# Reading a Nanobody's Grip on a Cupin

## The surface to be covered

Let's begin with the ground the binder covers. It is a mixed patch: a greasy stretch of strand and loop, a short helix studded with acidic residues, and a few basic side chains between them. The target is a cupin from an Acidobacteriota bacterium, possibly one domain of a longer protein; cupins are known for their compact beta-barrel fold. The binder is a nanobody, numbered here straight along its chain.

Target, cupin: MMSRKIVAGSRALIAQVYLKQGALVPLHAHESEQLTYVLQGSLRVVVDGEEAIVRAGEVVHIPSGIAHQAEALADTLELDVFSPVREDWLVDRLDGDG

Starting design, nanobody: QVQLQESGGGLVQPGGSLRLSCAASGSVSRFSDMGWYRQAPGKQREPVAISMSGGSTRYAEPVKGRFTISRDNAQNKVYLQMNSLKPEDTAVYYCWLWDHARFSVSWGQGTQVTVSS

Modelled complex:
Amino acid sequence: MMSRKIVAGSRALIAQVYLKQGALVPLHAHESEQLTYVLQGSLRVVVDGEEAIVRAGEVVHIPSGIAHQAEALADTLELDVFSPVREDWLVDRLDGDG
Amino acid sequence: QVQLQESGGGLVQPGGSLRLSCAASGSVSRFSDMGWYRQAPGKQREPVAISMSGGSTRYAEPVKGRFTISRDNAQNKVYLQMNSLKPEDTAVYYCWLWDHARFSVSWGQGTQVTVSS
């Protein structure tokens, strides 16, 4: 249902994320500030309890520590930018998976 | 893969308590969030409580002060203690796990909680 490709610098990480229609990223929070730029499709996001529909060409901002969830309303391609870097997304890289 | 098994649902009177359990098996990453969603008939699945990998917890407003999530990382289990239950808490409760390292979400099959006299 979900996949990603990641490039990380020292202070920022960008991921290209694909979500199949109906994929639900459950409610969670993280220290890294997030910007999600939808390239294709659309997302229903709930950020701090407030729902919004984010369509192609639009960006949603998720402040540091704020609870959010996202549901793909169609097959969706998005760019997620995080700062600081999401260390939990780099574990496979440190284990030598390249 | 991660497999999730819920238990502890049932029928309870208003004001009563239930404790739900969820056991995760398979390769569970230390970068996993676990929690509970619920779905009442005719409604969208909604969050109830989360236990994030860093130890912090969050609760949906309707359950604050009544429900407590806890986690046993050694056994890869998450629990939901539900006190002061109300008829509006009637729903199927789903355990979930989000593995950030693998970029995957797993859902349990659900356990029915019914609060009625």
């Amino acid at each position: 249902m979900m996949s990603r490709k990641i490039v990380a610098g020292s202070r920022a990480l960008i991921a290209q994320v694909y979500l199949k229609q109906g994929a639900l990223v459950p409610l969670h929070a993280h220290e890294s500030e997030q910007l999600t730029y939808v390239l294709q499709g659309s997302l229903r996001v709930v950020v701090d309890g407030e729902e919004a529909i984010v369509r192609a060409g639009e960006v949603v901002h998720i402040p540091s520590g704020i609870a959010h969830q996202a549901e793909a309303l169609a097959d969706t391609l998005e760019l997620d930018v995080f700062s600081p870097v999401r260390e939990d997304w780099l574990v496979d890289r440190l284990d030598g998976d390249g | 893969q991660v497999q999730l098994q819920e238990s502890g649902g049932g029928l309870v009177q208003p004001g009563g308590s239930l404790r739900l359990s969820c056991a995760a098996s398979g390769s569970v990453s230390r970068f996993s969030d676990m929690g509970w969603y619920r779905q009442a008939p005719g409604k969208q699945r909604e969050p109830v409580a989360i236990s994030m990998s860093g130890g912090s917890t969050r609760y949906a407003e309707p359950v604050k002060g009544r429900f407590t999530i806890s986690r046993d990382n050694a056994q890869n289990k998450v629990y939901l203690q539900m006190n002061s239950l109300k008829p509006e808490d009637t729903a199927v409760y789903y355990c979930w796990l989000w593995d950030h390292a693998r970029f995957s979400v797993s859902w349990g099959q659900g356990t029915q909680v019914t609060v009625s006299s």

On the target, the greasy part was built from Met2, Val17, Leu24, Val25, Pro26 and Leu27. Asp88, Trp89 and Val91 lay on the helix, and Arg4 and Arg86 supplied positive charge. In the starting design, the binder's Phe103 sat among Met2, Ser3, Arg4, Val17 and Trp89. Its His100 reached Arg4, His28, Arg86 and Asp88, while Tyr37, Pro47 and Ile50 covered the loop around Leu27.

Structures and binding effects alike were worked out by computer, from a model's view of the interface, and nothing was measured. Whether any of these designs really binds is unknown. Each one was compared with the working design, meaning the best so far.

## The first strand and the rim of CDR2

The first design made two swaps, D33T in CDR1 and F103T in CDR3. Asp33 had only grazed the target's His28, while Phe103 was packed against Met2, Ser3, Arg4, Val17 and Trp89. For binding to the target, the pair was predicted to be severely harmful. The model could no longer place either new residue with confidence. Threonine is smaller and more polar than phenylalanine, which probably suited the greasy pocket poorly, but the pair alone could not divide the blame. The starting design remained the working design.

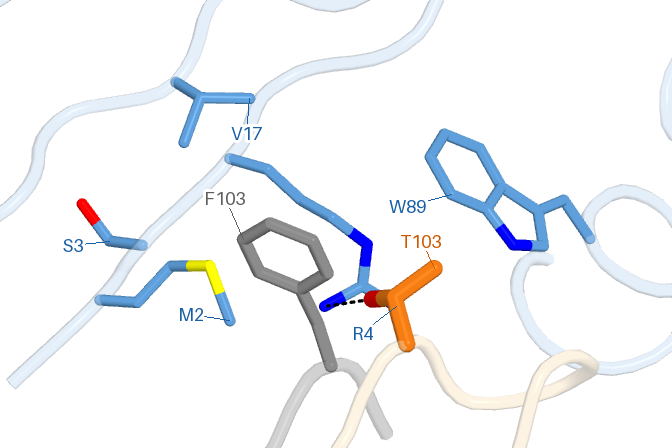
F103T, with the old side chain in gray, the new one in orange and the target's Met2, Ser3, Arg4, Val17 and Trp89 in blue. Only one of the repeated predictions is pictured each time, with dashes for its possible hydrogen bonds; the text follows the consensus of the predictions, so the two can differ.

Next came S56R, in CDR2. Ser56 had no steady contact with the target, so this swap put a long, positively charged side chain where a small one had been idle. Re S56R on this binder: it was predicted to bind the target more loosely, a plain loss rather than a collapse. Arg56 had no reliable placement, and the contacts did not explain the drop. Ser56 stayed.

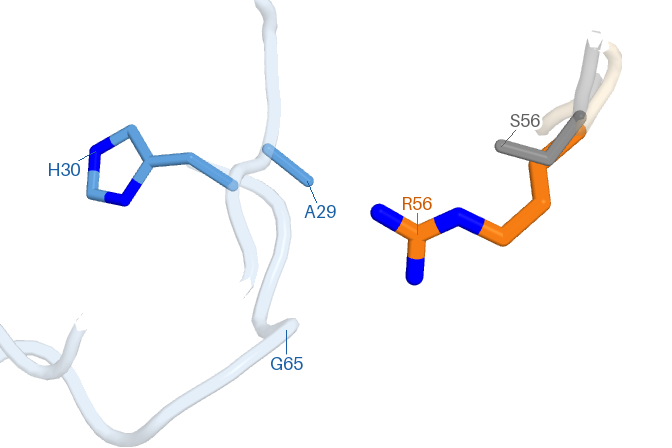
S56R, with the target's Ala29, His30 and Gly65.

## The acidic helix and the central loop

The next design turned to CDR1 with F31I. Phe31 had rested against Asp88 and Val91 on the target's helix, and isoleucine kept the greasy character but gave up the ring. What F31I did to binding, relative to the working design, was improve it, by the model's prediction. Ile31 touched the same two residues. Nearby, the binder's His100 exchanged its contacts with Arg86 and Asp88 for packing and a hydrogen bond with Trp89. With position 31's own contacts unchanged, the reason for the gain was unclear. Ile31 was carried forward.

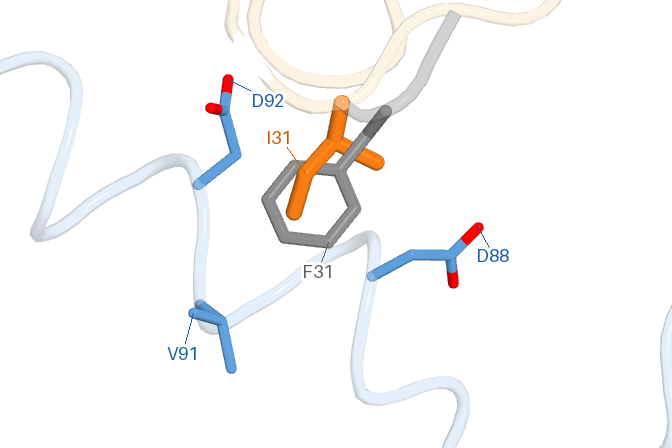
F31I, with the target's Asp88, Val91 and Asp92.

Two swaps followed together, G54D in CDR2 and W98L in CDR3. Gly54 had no steady contact. Trp98, in the working design, lay against Val25, His28 and Trp89. For binding to the target, the pair was predicted to be beneficial. Asp54 still made no steady contact, and Leu98 kept only His28. Around them, His100 returned to its hydrogen bond with Arg86 and gave up Trp89, while the binder's Trp107 gained packing on Pro26. Leucine is greasy but less bulky than tryptophan, which may have let its neighbors settle. That is a guess, since neither swap was tried alone. Both were carried forward.

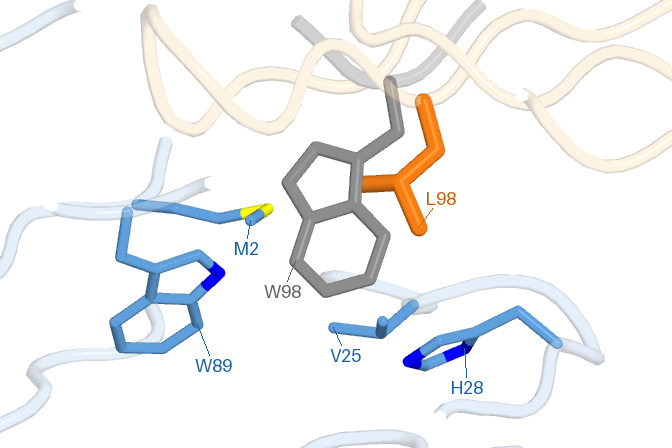
W98L, with the target's Met2, Val25, His28 and Trp89.

## The Gly65 loop and the Arg4 strand

Then came R58T in CDR2 with R102W in CDR3. The side chain of Arg58 had held a hydrogen bond to the backbone of the target's Gly65, and Arg102 had only brushed Arg4. Re R58T with R102W on this binder: the pair was predicted to bind the target far more loosely. Neither new residue could be placed with confidence. Threonine is much shorter than arginine, so the bond to Gly65 was probably out of its reach, though the new tryptophan may have done harm of its own. Both arginines stayed.

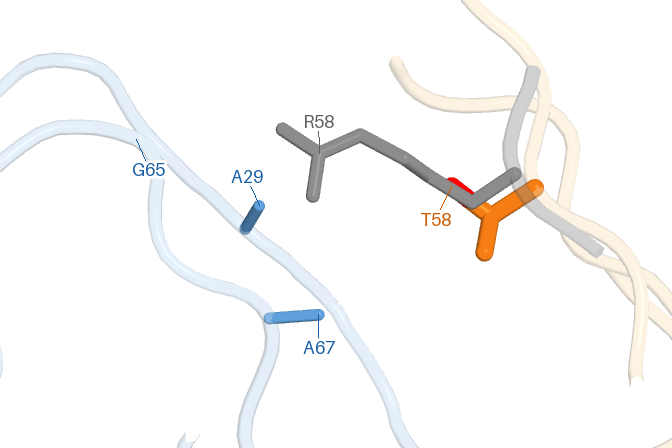
R58T, with the target's Ala29, Gly65 and Ala67.

The next design changed two neighbors in CDR3, H100R and A101W. His100 had bonded to Arg4 through its backbone, formed a hydrogen bond with Arg86 and packed on Asp88. Ala101 had also bonded to Arg4 through its backbone. What the pair did to binding, relative to the working design, was predicted to be a large reduction. The model gave no dependable position for Arg100 or Trp101. Both were much larger than the residues they replaced, which may have crowded this stretch, and the design could not say which mattered more. His100 and Ala101 were kept.

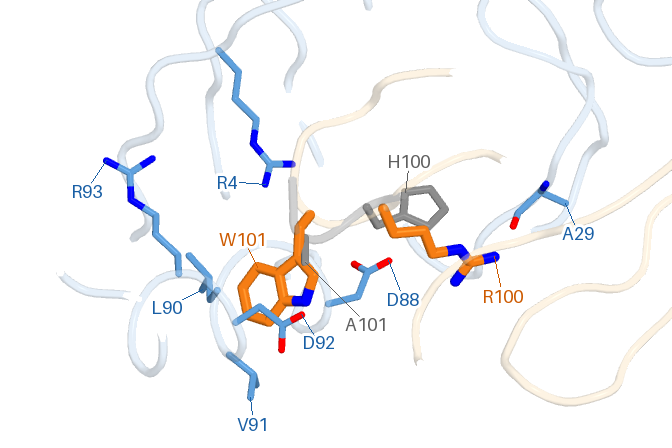
H100R and A101W, laid onto the earlier design's pose, with the target's Arg4, Ala29, Asp88, Leu90, Val91, Asp92 and Arg93.

F103V came next, on its own. Phe103 still filled the space between Met2, Ser3, Arg4, Val17 and Trp89, and valine offered a greasy side chain of smaller size. For binding to the target, F103V was predicted to be severely harmful. Val103 had no trustworthy placement. Valine is greasy too, so the likelier shortfall was in size or in the missing ring. Phe103 stayed.

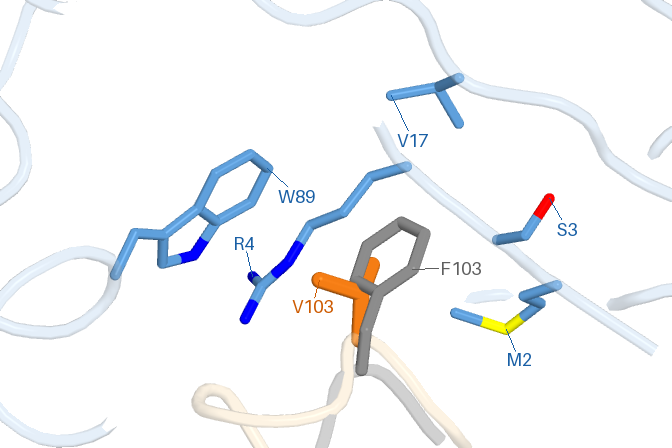
F103V, laid onto the earlier design's pose, with the target's Met2, Ser3, Arg4, Val17 and Trp89.

## Around His28 and Ala29

The following design tried H100K alone. His100 had its backbone bond to Arg4, its hydrogen bond with Arg86 and its packing on Asp88. Re H100K on this binder: it was predicted to bind the target far more loosely. The whole pose shifted. Lys100 made only faint contact with Arg4, Ala29, Asp88 and Trp89, and the binder's Met52 came away from Ala29. Lysine is long, flexible and positively charged, and probably a poor partner for Arg86, even with Asp88 close by. His100 was retained.

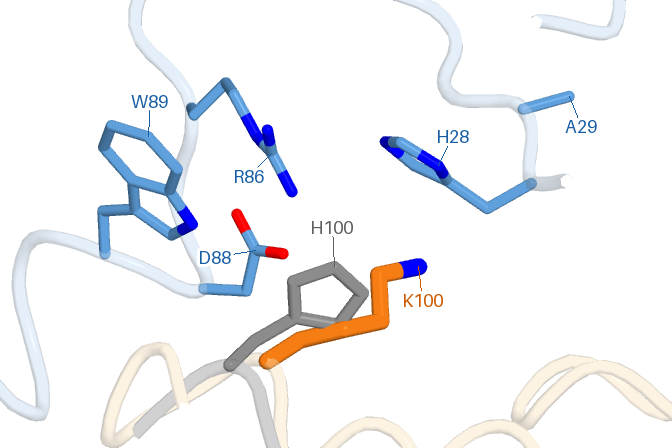
H100K, with the target's His28, Ala29, Arg86, Asp88 and Trp89.

D33L then tested CDR1 by itself. Asp33 had no more than a light touch on His28, and leucine removed its negative charge. What D33L did to binding, relative to the working design, was predicted to be a large reduction. Leu33 could not be placed with any confidence. Losing an acidic, polar side chain near His28 may have mattered, although so slight a contact hardly accounts for so large a drop. Asp33 stayed.

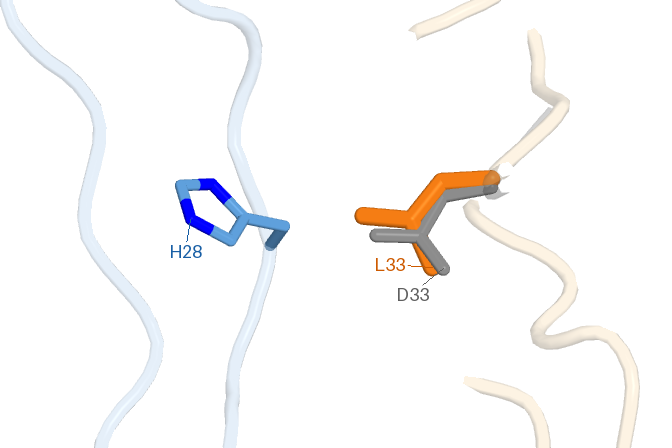
D33L, laid onto the earlier design's pose, with the target's His28.

Another pair followed, S29D in CDR1 and M52R in CDR2. Ser29 had no steady contact, while Met52 packed on the target's Ala29. For binding to the target, the pair was predicted to be severely harmful. Neither Asp29 nor Arg52 settled into a reliable position. Arginine's charge may have fitted poorly beside small, nonpolar Ala29, but S29D was changed at the same time and cannot be cleared. Both original residues remained.

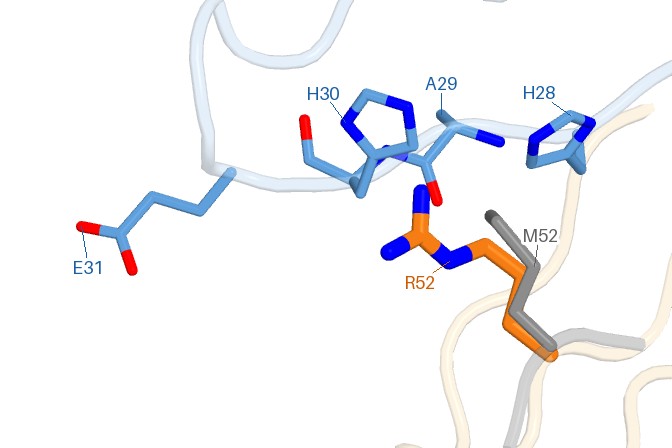
M52R, laid onto the earlier design's pose, with the target's His28, Ala29, His30 and Glu31.

## The helix and the strand face

Position 31 came up again with I31Y. In the working design, Ile31 was packed on Asp88 alone, and tyrosine brought back a ring, now with a hydroxyl group. Re I31Y on this binder: it was predicted to bind the target more tightly. Tyr31 packed on both Asp88 and Val91, and the binder's His100 gained packing on His28. A side chain that is part greasy and part polar probably suited a surface that offers both valine and aspartate. Tyr31 was carried forward.

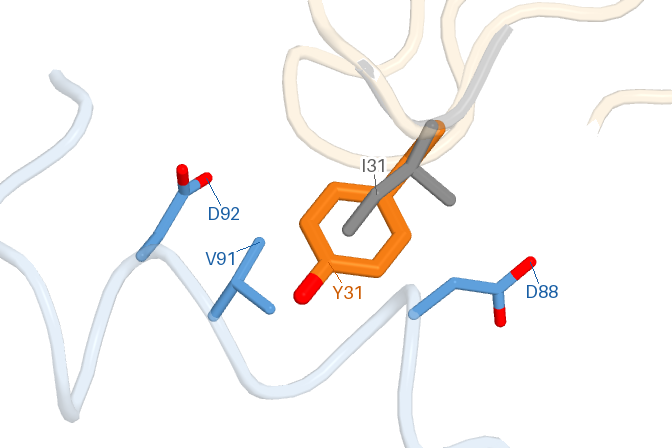
I31Y, with the target's Asp88, Val91 and Asp92.

A101G and F103L came as a pair in CDR3. Ala101 supplied a backbone hydrogen bond to Arg4, and Phe103 held its usual place among Met2, Ser3, Arg4, Val17 and Trp89. What the pair did to binding, relative to the working design, was predicted to be a large reduction. Both positions lost their confident placement. Glycine makes a loop more flexible and leucine has no ring, so either could have contributed. The working design did not change.

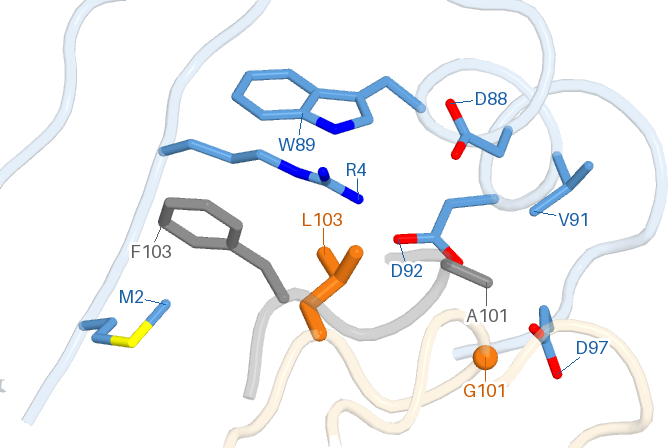
A101G and F103L, laid onto the earlier design's pose, with the target's Met2, Arg4, Asp88, Trp89, Val91, Asp92 and Asp97.

F103I was next, set against the same five contacts of Phe103. For binding to the target, F103I was predicted to be severely harmful. This time the new residue was placed, and Ile103 still packed on Met2, Arg4, Val17 and Trp89, missing only Ser3. One lost contact seems too little to explain the drop, so the absent aromatic ring is the likelier reason. Phe103 stayed.

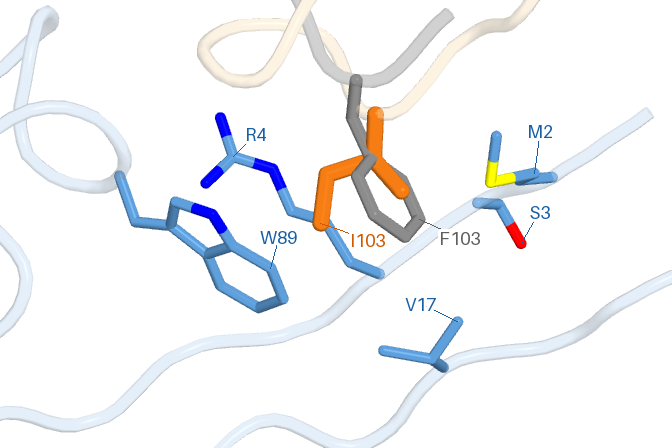
F103I, with the target's Met2, Ser3, Arg4, Val17 and Trp89.

## CDR3 and the Leu27 loop

The next design joined D33L to R102S. Asp33 grazed His28, and Arg102 grazed Arg4. Re D33L with R102S on this binder: the pair was predicted to bind the target far more loosely. Neither residue was placed with confidence. D33L had already brought a large predicted loss by itself, so this design said little about R102S. Asp33 and Arg102 stayed.

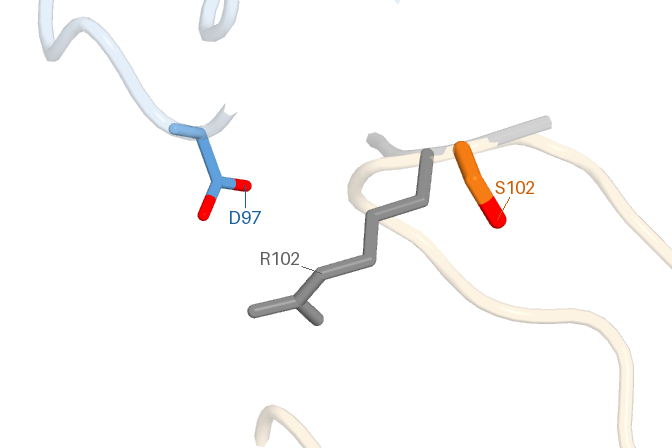
R102S, laid onto the earlier design's pose, with the target's Asp97.

F103W swapped one aromatic residue for a larger one, with Phe103 still on Met2, Ser3, Arg4, Val17 and Trp89. What F103W did to binding, relative to the working design, was essentially nothing, by prediction. Trp103 kept all five contacts and added Val25. The pocket apparently accepted a bigger ring without rewarding it. Phe103 was kept.

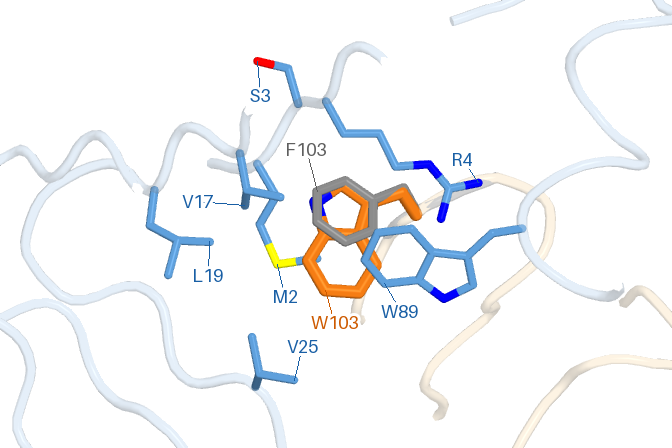
F103W, with the target's Met2, Ser3, Arg4, Val17, Leu19, Val25 and Trp89.

F103L then appeared without a partner, replacing the same phenylalanine and facing the same five residues. For binding to the target, F103L was predicted to be severely harmful. Leu103 held on to Met2, Ser3, Arg4 and Trp89 but lost Val17. Leucine is greasy and fairly large, so again the missing ring seems the best explanation. Phe103 stayed.

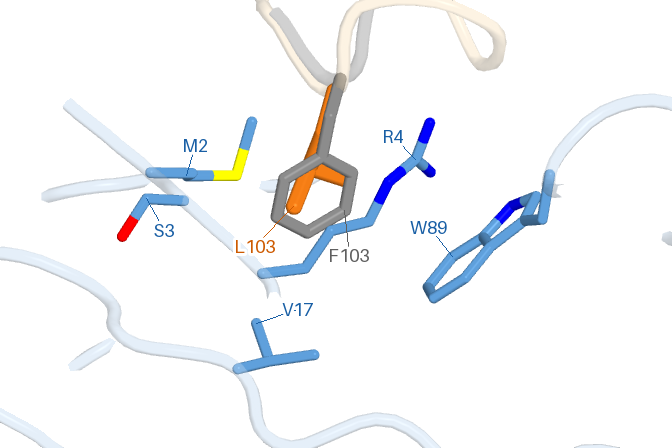
F103L, with the target's Met2, Ser3, Arg4, Val17 and Trp89.

I50F moved to CDR2, where Ile50 packed on the target's Leu27. Re I50F on this binder: it was predicted to bind the target far more loosely. Phe50 had no confident placement. The larger, flat ring probably did not fit the space that isoleucine had filled. Ile50 stayed.

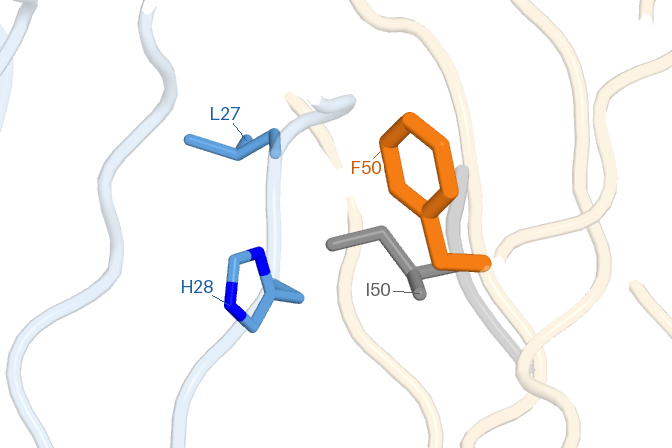
I50F, laid onto the earlier design's pose, with the target's Leu27 and His28.

H100R was then tried alone. His100 now had its backbone bond to Arg4, its hydrogen bond with Arg86, and packing on His28 and Asp88. What H100R did to binding, relative to the working design, was predicted to be a large reduction. Arg100 could not be placed reliably. As with lysine, a long, positively charged side chain was probably unwelcome near Arg86. His100 stayed.

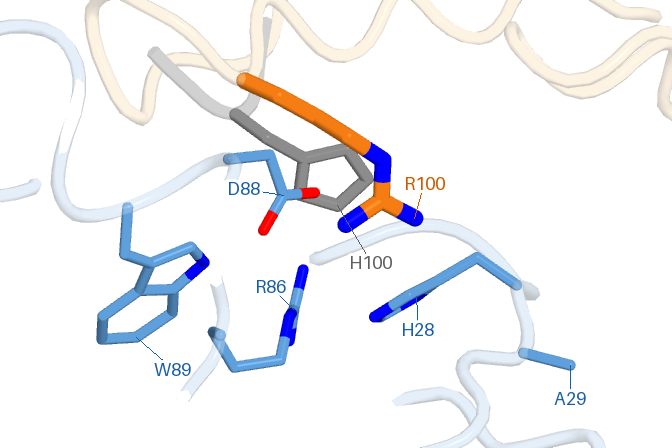
H100R, laid onto the earlier design's pose, with the target's His28, Ala29, Arg86, Asp88 and Trp89.

The best design overall was therefore the one that carried F31Y, G54D and W98L relative to the start, and it was predicted to bind far better than the starting design.

Final design, nanobody: QVQLQESGGGLVQPGGSLRLSCAASGSVSRYSDMGWYRQAPGKQREPVAISMSDGSTRYAEPVKGRFTISRDNAQNKVYLQMNSLKPEDTAVYYCWLLDHARFSVSWGQGTQVTVSS

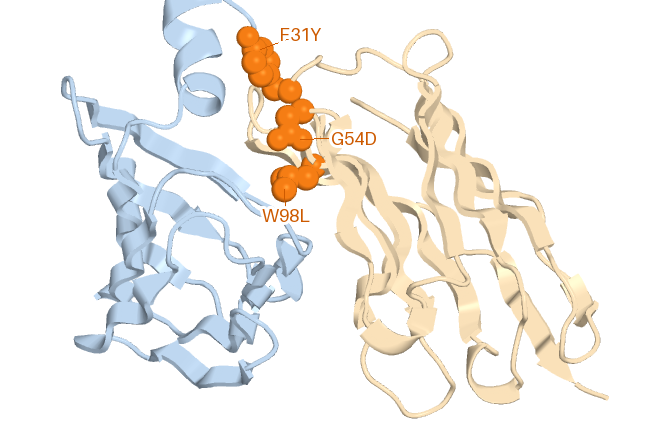
The whole final complex, with the target in pale blue, the binder in pale orange, and the side chains that differ from the start as orange spheres.

## What this target wants from a binder

The predictions favor an aromatic side chain at position 103, set among Met2, Ser3, Arg4, Val17 and Trp89. Phenylalanine and tryptophan came out level, while valine, isoleucine and leucine each cost a great deal alone, even when most contacts survived. At position 100 they favor histidine, close to Arg86, Asp88 and His28; lysine and arginine, each tried alone, both fared far worse.

Against the helix, position 31 did best with tyrosine. Isoleucine beat phenylalanine and tyrosine beat isoleucine, though tyrosine and phenylalanine were never compared directly. Position 50 favored isoleucine over phenylalanine against Leu27. Position 33 favored aspartate over leucine, for reasons its light contact does not fully show. Arginine at position 56 is best avoided.

Other lessons are looser. Leucine at 98 and aspartate at 54 helped as a pair, and their shares are unknown. Arg58, Met52 and Ala101 all touched the target and were lost only in poor pairs, so keeping them is prudent rather than proven. Tyr37, Pro47, Trp96, Val105 and Trp107 covered the greasy strand and loop throughout but were never varied, so their importance is inferred from contacts alone.